Biochemist: How does a binder grip a patch of helix and loop where positive charges lie among tyrosines and leucines? That is the problem posed by bS18, a protein of the small bacterial ribosomal subunit. Our binder is a nanobody, numbered sequentially rather than by an antibody scheme.

Target: MAIKRPARRRVCYYCENKKEPDYKNYEELRQFMTDRARIKSRRQTGLCNKHQKRLALQIKRARQLALLPYVVV

Starting design: QVQLQESGGGLVQAGGSLRLSCAASGRNFRLLSGGWFRKAPGKEREFVAAINLNSGEEYYADSVKGRFAFSRDNAKNTVYLQMNSLKPEDTAVYYCVALAELRLPSGGTVKKRYWGQGTQVTVSS

Predicted structure:
């Protein structure tokens, strides 16, 4: 199930929805990781710098708790 | 290769207690973390609790905080989840998950997640 969106300027998901990255909501964090479980770049995520940094910290924490995978090599 | 074996599930009255166990077996590994997820019929699998075995930090879903507690036996590669004040809403199949560090024949290491097969917990009213 994919939503087709018009081409336009990206808005930071966390800013728009007034949310913060949280390892407990690891399923949401997964959408910001590639199929090989790398953290997506800011270009790929469209997140602001602040939320991109917080996302990375929460994904690292989720990995340490076995909630999310490490990079597939 | 690491295998996880859950035990300790069963039927209990509301307000009762159960202790789940998750024992890891295998060669040339150590556990880095352990945790539990649960799946109830008609619901998505949800996070219950996790522990970082290096730091000792424990994390709990809001719905179980204050009622569930970890303990561990490092010598047996086993993590325990004490579940107190159980409610009918806690009824589910409980799956343990663990992050293990594997020592490779080449001398390096790799980290892998492993899942158990699940143990049924049923809380009657």
């Amino acid at each position: 199930m994919a939503i087709k969106r018009p081409a336009r300027r990206r808005v930071c998901y966390y800013c728009e929805n007034k949310k913060e990255p949280d390892y407990k909501n690891y399923e949401e964090l997964r959408q910001f990781m590639t199929d090989r479980a790398r953290i997506k770049s800011r270009r790929q995520t469209g997140l602001c710098n602040k939320h991109q940094k917080r996302l990375a910290l929460q994904i690292k924490r989720a990995r340490q708790l076995a909630l999310l995978p490490y990079v597939v090599v | 290769q690491v295998q996880l074996q859950e035990s300790g599930g069963g039927l209990v009255q509301a307000g009762g207690s159960l202790r789940l166990s998750c024992a890891a077996s295998g060669r040339n590994f150590r556990l880095l973390s352990g945790g539990w997820f649960r799946k109830a019929p008609g619901k998505e699998r949800e996070f219950v609790a996790a522990i970082n075995l290096n730091s000792g930090e424990e994390y709990y879903a809001d719905s179980v905080k204050g009622r569930f507690a970890f303990s561990r036996d490092n010598a047996k590669n086993t993590v325990y989840l004490q579940m107190n004040s159980l409610k009918p809403e806690d009824t589910a199949v409980y799956y343990c998950v663990a992050l293990a560090e594997l020592r490779l024949p080449s001398g390096g290491t790799v980290k892998k997640r492993y899942w158990g097969q699940g143990t049924q917990v049923t809380v009657s009213s």

Structural biologist: All structures and effects on binding here are computed, not measured. In the starting model, the nanobody's CDR loops and framework meet the target around Tyr23 to Tyr26 and Arg61 to Tyr70.

Biochemist: Does S33T, in CDR1, improve binding?

Structural biologist: No, predicted binding stays about the same. Like serine, threonine hydrogen-bonds to the backbone of target Gln64 and rests against Leu65, so the extra methyl seems tolerated. We keep Ser33.

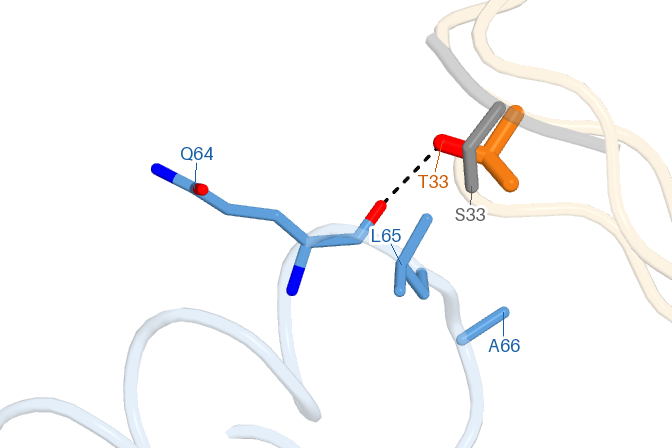
S33T beside target Gln64, Leu65 and Ala66, with the old side chain gray, the new one orange and target residues blue. Here and below, any dashes link polar atoms that lie close in one sampled model; some don't hold up in repeat predictions, and the text doesn't count them.

Biochemist: Would I51H/R113H give a stronger or weaker binder?

Structural biologist: Weaker, by prediction. Ile51 in CDR2 only grazes target Leu65, but Arg113 in CDR3 hydrogen-bonds to the backbone of target Ala66 and Leu67. Histidine may lack that reach, though the variant has no reliable pose and neither change is isolated. The start remains the running best.

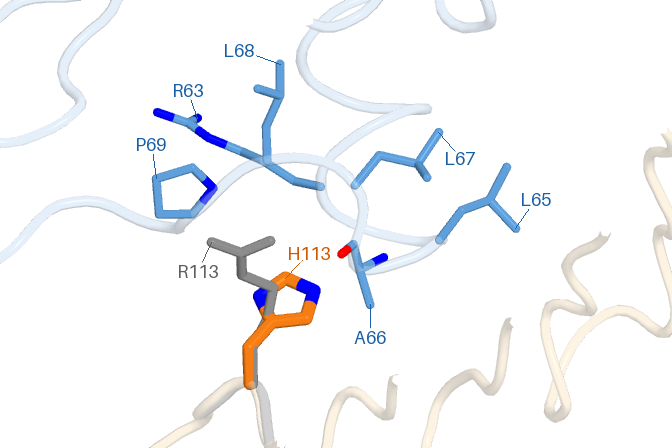
R113H, laid onto the earlier design's pose, near target Ala66, Leu67 and Leu68.

Biochemist: Would you expect L102V/K112R to destabilise the complex?

Structural biologist: No, stability likely stays the same. Neither original CDR3 residue touches the target steadily, which may explain it, although the variant's placement is uncertain. Neither change is kept.

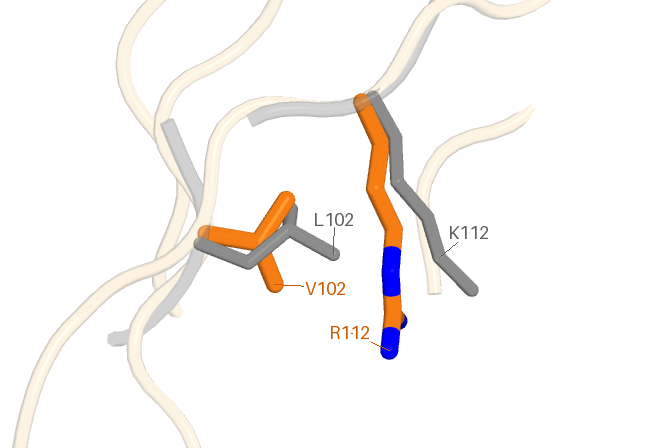
L102V/K112R, with no target residue close enough to be drawn.

Biochemist: Does Y59L, in CDR2, help binding?

Structural biologist: Yes, predicted binding goes up, making this the running best. Tyr59 lies against target Tyr23, Arg61 and Leu65, whereas leucine meets Tyr23 and Lys24. Binder Glu57 gains a hydrogen bond to Tyr23, and Phe47 and Arg113 pick up target Tyr26 and Pro69, respectively. Binder Glu44 no longer sits near the like-charged target Glu27.

The costs are binder Asp62's salt bridge to Lys24 and Phe37's contact with Leu67. I infer that the smaller side chain lets the whole interface settle more favorably.

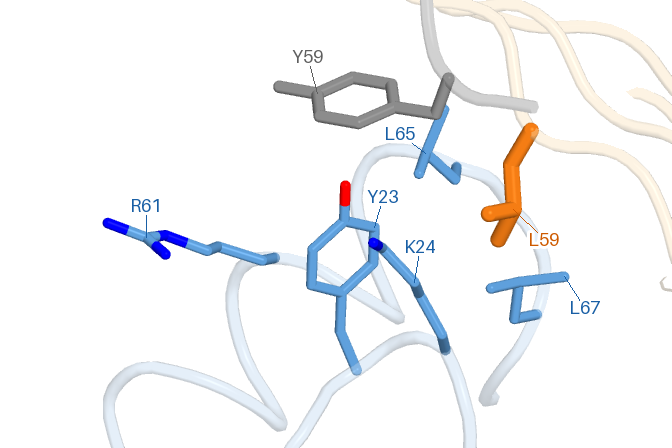
Y59L among target Tyr23, Lys24, Arg61 and Leu65.

Biochemist: Is the binder stronger or weaker with S33D?

Structural biologist: Much weaker in the prediction, with no dependable pose, so it is dropped. Serine's hydroxyl can donate a hydrogen bond to the target's Gln64 backbone. Aspartate normally cannot, and would probably press a charge against greasy Leu65.

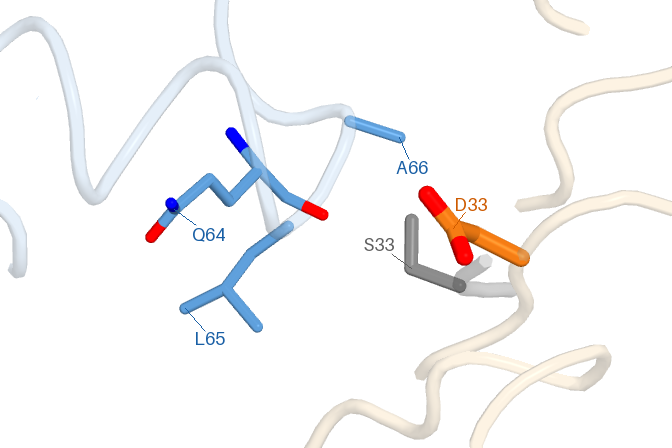
S33D near target Gln64, Leu65 and Ala66.

Biochemist: Would R113N destabilise the complex?

Structural biologist: Yes, likely by a large margin, so Arg113 stays. Arginine bonds to the target loop's backbone while lying along Ala66, Leu68 and Pro69. Asparagine is probably too short to do both, though its pose is unresolved.

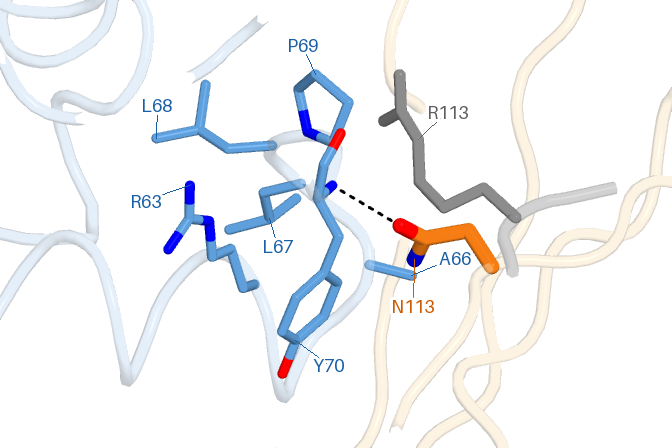
R113N beside the target loop from Ala66 to Tyr70.

Biochemist: Does R113W improve binding?

Structural biologist: No, predicted binding is far worse, and we discard it. No trustworthy pose emerges. Tryptophan offers ample surface, but its rigid ring and single NH presumably cannot replace arginine's flexible chain and several hydrogen-bond donors.

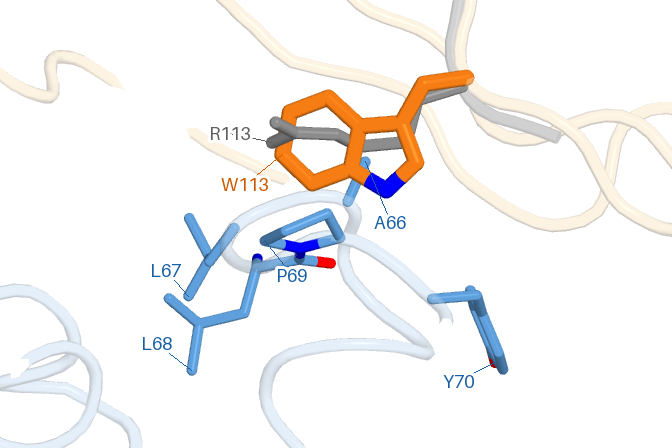
R113W, laid onto the earlier design's pose, near target Ala66, Leu67, Leu68 and Pro69.

Biochemist: Would you call N54S/L59Y stronger or weaker?

Structural biologist: Weaker, as modelled. Binder position 54 makes no steady contact either way. Tyr59 recovers its old partners and the Asp62 salt bridge returns, but Glu57 loses its bond to target Tyr23 and Glu44 again approaches target Glu27. That largely reverses the Y59L round, pointing to tyrosine as the cause. Leu59 stays.

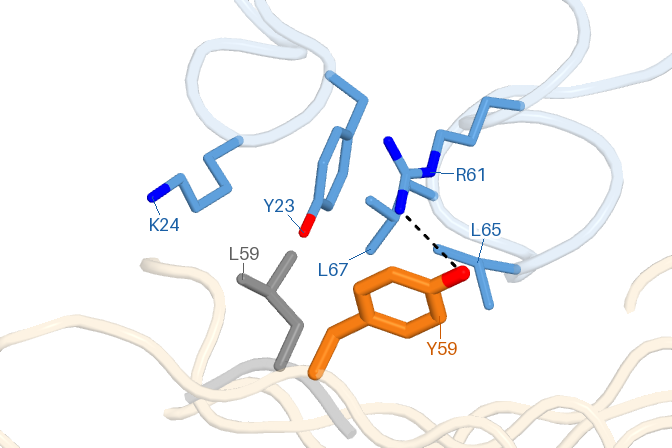
L59Y among target Tyr23, Lys24, Arg61 and Leu65.

Biochemist: Do you expect S33Y to destabilise the complex?

Structural biologist: Yes, likely severely, and it is set aside. The model cannot place this variant with confidence. Tyrosine keeps a hydroxyl, but at the end of a bulky ring, probably overshooting the target backbone that serine reaches.

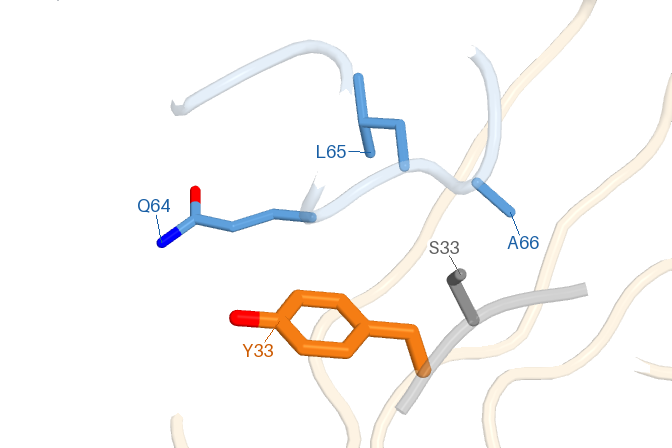
S33Y beside target Gln64, Leu65 and Ala66.

Biochemist: Does R113K make it bind better?

Structural biologist: No, it is predicted to bind worse, with an uncertain pose. Lysine preserves the positive charge, so charge alone seems insufficient. Arginine's broad guanidinium group may be what bridges the backbone of target Ala66 and Leu67. We keep it.

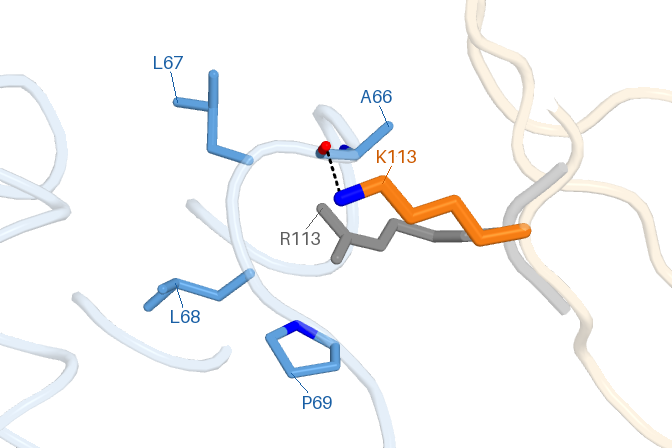
R113K near target Ala66, Leu67, Leu68 and Pro69.

Biochemist: Stronger or weaker with A98G/L99M, in CDR3?

Structural biologist: Neither; predicted binding is comparable. Position 98 just brushes target Ala66 either way. Methionine keeps Leu99's contact with target Tyr70 and swaps Gln64 for Ala66, while binder Leu59 picks up Leu65. It looks like an even trade, and the running best stands.

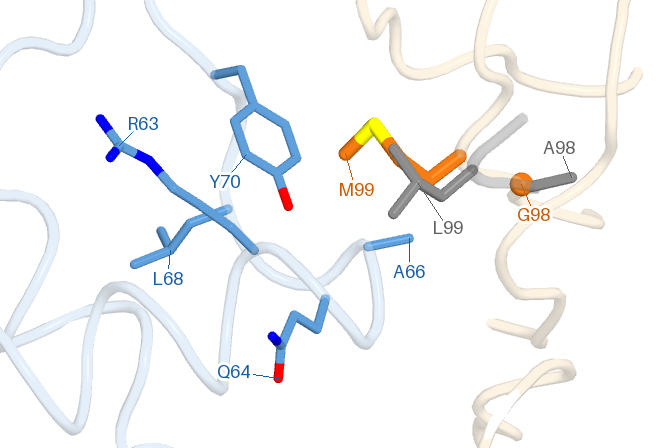
A98G/L99M near target Gln64, Ala66 and Tyr70.

Biochemist: Would S33L/R113V destabilise the complex?

Structural biologist: Yes, a large loss of stability is expected, and no convincing pose appears. Both changes replace side chains that hydrogen-bond to the target backbone with hydrocarbons that cannot. Their shares of the loss are unknown, and neither is kept.

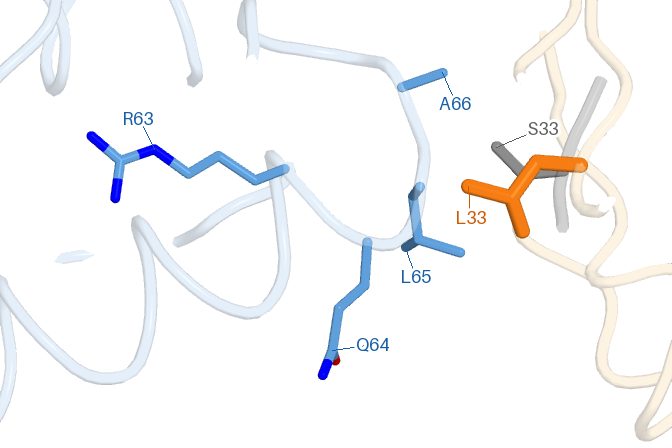
S33L near target Gln64, Leu65 and Ala66.

Biochemist: Does L99A help binding?

Structural biologist: Yes, predicted binding rises greatly, giving a new running best. Leucine presses on target Gln64 and Tyr70, while alanine only skims Arg63, Ala66 and Tyr70. The contacts don't explain the gain. Perhaps leucine and methionine both crowd this spot, and a methyl lets CDR3 sit more comfortably.

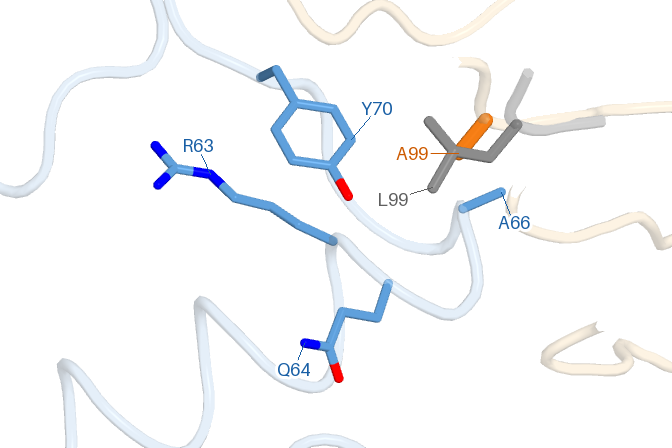
L99A among target Arg63, Gln64, Ala66 and Tyr70.

Biochemist: Would N52S/K112G be stronger or weaker?

Structural biologist: Stronger, by prediction, so both carry forward. Asn52 in CDR2 grazes target Gln64 and Leu65, and serine only Leu65. Position 112 remains at the fringe of target Tyr70. Binder Ala99 now nestles against Gln64, while Ala50 loses Leu65. These small shifts give no clear explanation, and neither change can take the credit alone.

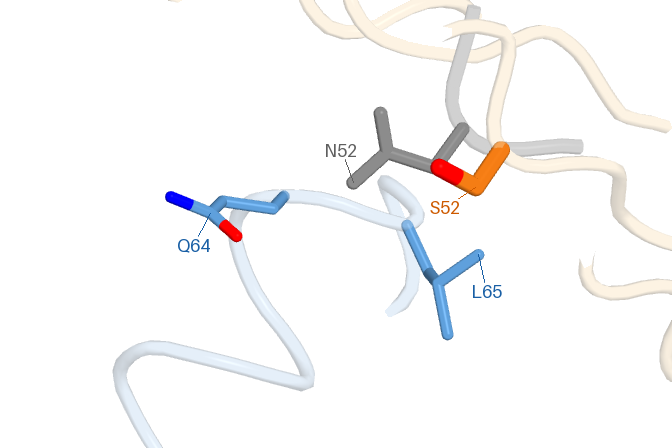
N52S beside target Gln64 and Leu65.

Biochemist: Would E57V destabilise the complex?

Structural biologist: Yes, it likely would. In the running best, Glu57 in CDR2 lies against target Tyr23, hydrogen-bonds to it and forms a salt bridge with Arg61. Valine makes no lasting contact, suggesting that this spot rewards a carboxylate with some reach. Glu57 stays.

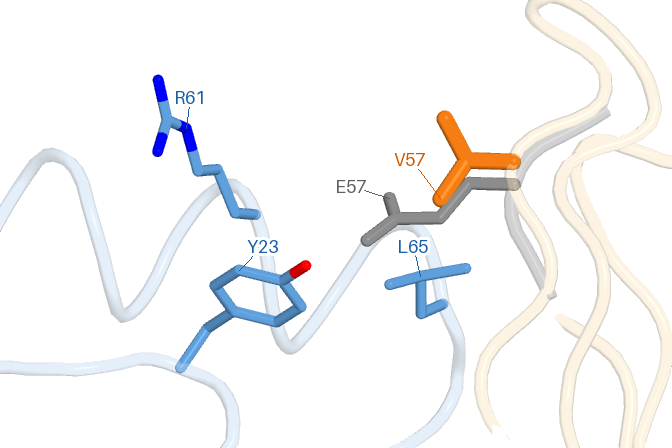
E57V near target Tyr23, Arg61 and Leu65.

Biochemist: Does V97T/R113L improve binding?

Structural biologist: No, predicted binding falls steeply, and we drop both. Leu113 still touches target Ala66 and Pro69 but loses the backbone hydrogen bonds and Leu68. Threonine loosens Val97's hold on Ala66, and binder Ala99 slips off Gln64. The lost bonds fit the earlier results at 113, though Thr97 may contribute.

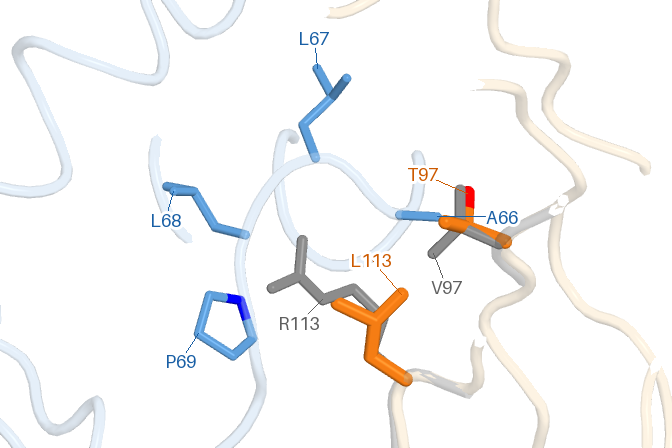
V97T/R113L beside target Ala66, Leu67, Leu68 and Pro69.

Biochemist: Is S33I/L59K stronger or weaker?

Structural biologist: Far weaker, as computed, and without a credible pose. Isoleucine lacks Ser33's hydroxyl, and lysine would put a positive charge where Leu59 meets target Lys24. Either could hurt, and neither is kept.

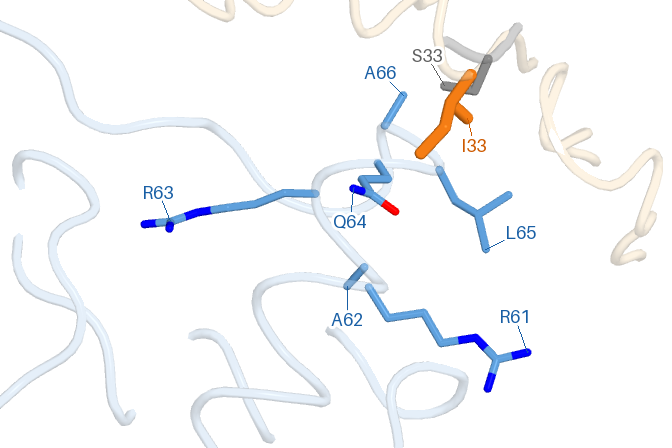
S33I, laid onto the earlier design's pose, near target Gln64, Leu65 and Ala66.

Biochemist: Would L59I/V97A destabilise the complex?

Structural biologist: Yes, that is the expectation. Isoleucine trades Leu59's contact with target Lys24 for Tyr23 and Leu65, while Ala97 hardly reaches target Ala66, which valine sits against. Poorer fit at either place could be responsible, so the running best holds.

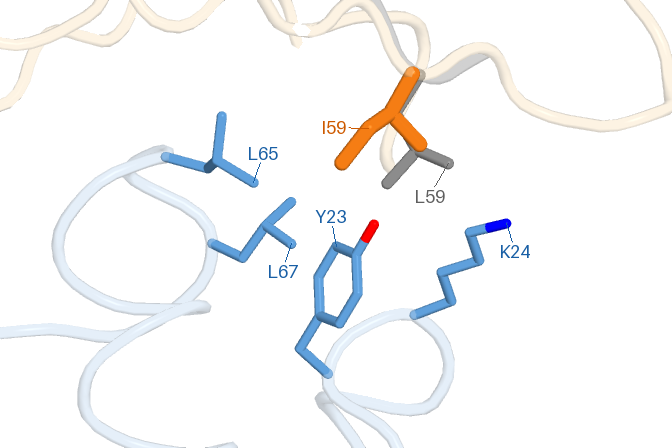
L59I among target Tyr23, Lys24, Leu65 and Leu67.

Biochemist: Which design is best overall?

Structural biologist: The one carrying N52S/Y59L/L99A/K112G. It is predicted to bind far better than the start, with a confidently modelled interface.

Final design: QVQLQESGGGLVQAGGSLRLSCAASGRNFRLLSGGWFRKAPGKEREFVAAISLNSGEELYADSVKGRFAFSRDNAKNTVYLQMNSLKPEDTAVYYCVAAAELRLPSGGTVKGRYWGQGTQVTVSS

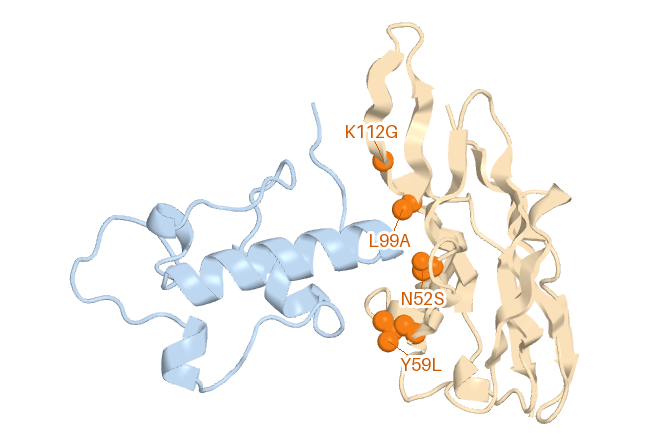
The final complex, target pale blue and binder pale orange, with side chains that differ from the start as orange spheres.

Biochemist: So what does this target want from a binder?

Structural biologist: The predictions favor hydrogen bonds to its backbone: a small hydroxyl side chain, serine or threonine, at binder position 33 for Gln64, and arginine at 113 for Ala66 and Leu67. They also favor glutamate at 57, facing target Tyr23 and Arg61, leucine over tyrosine at 59, beside Lys24, and little alanine at 99. Ser52 and Gly112 are supported only as a pair.

Binder Val97 covers target Ala66, though it is never changed alone. Phe37 and Phe47 against Tyr26, and Lys111 against Tyr70, complete the modelled interface but go untested. The predictions argue against a negative charge or a large ring at 33, losing the carboxylate at 57, extra bulk at 99, and every replacement tried for Arg113, even lysine.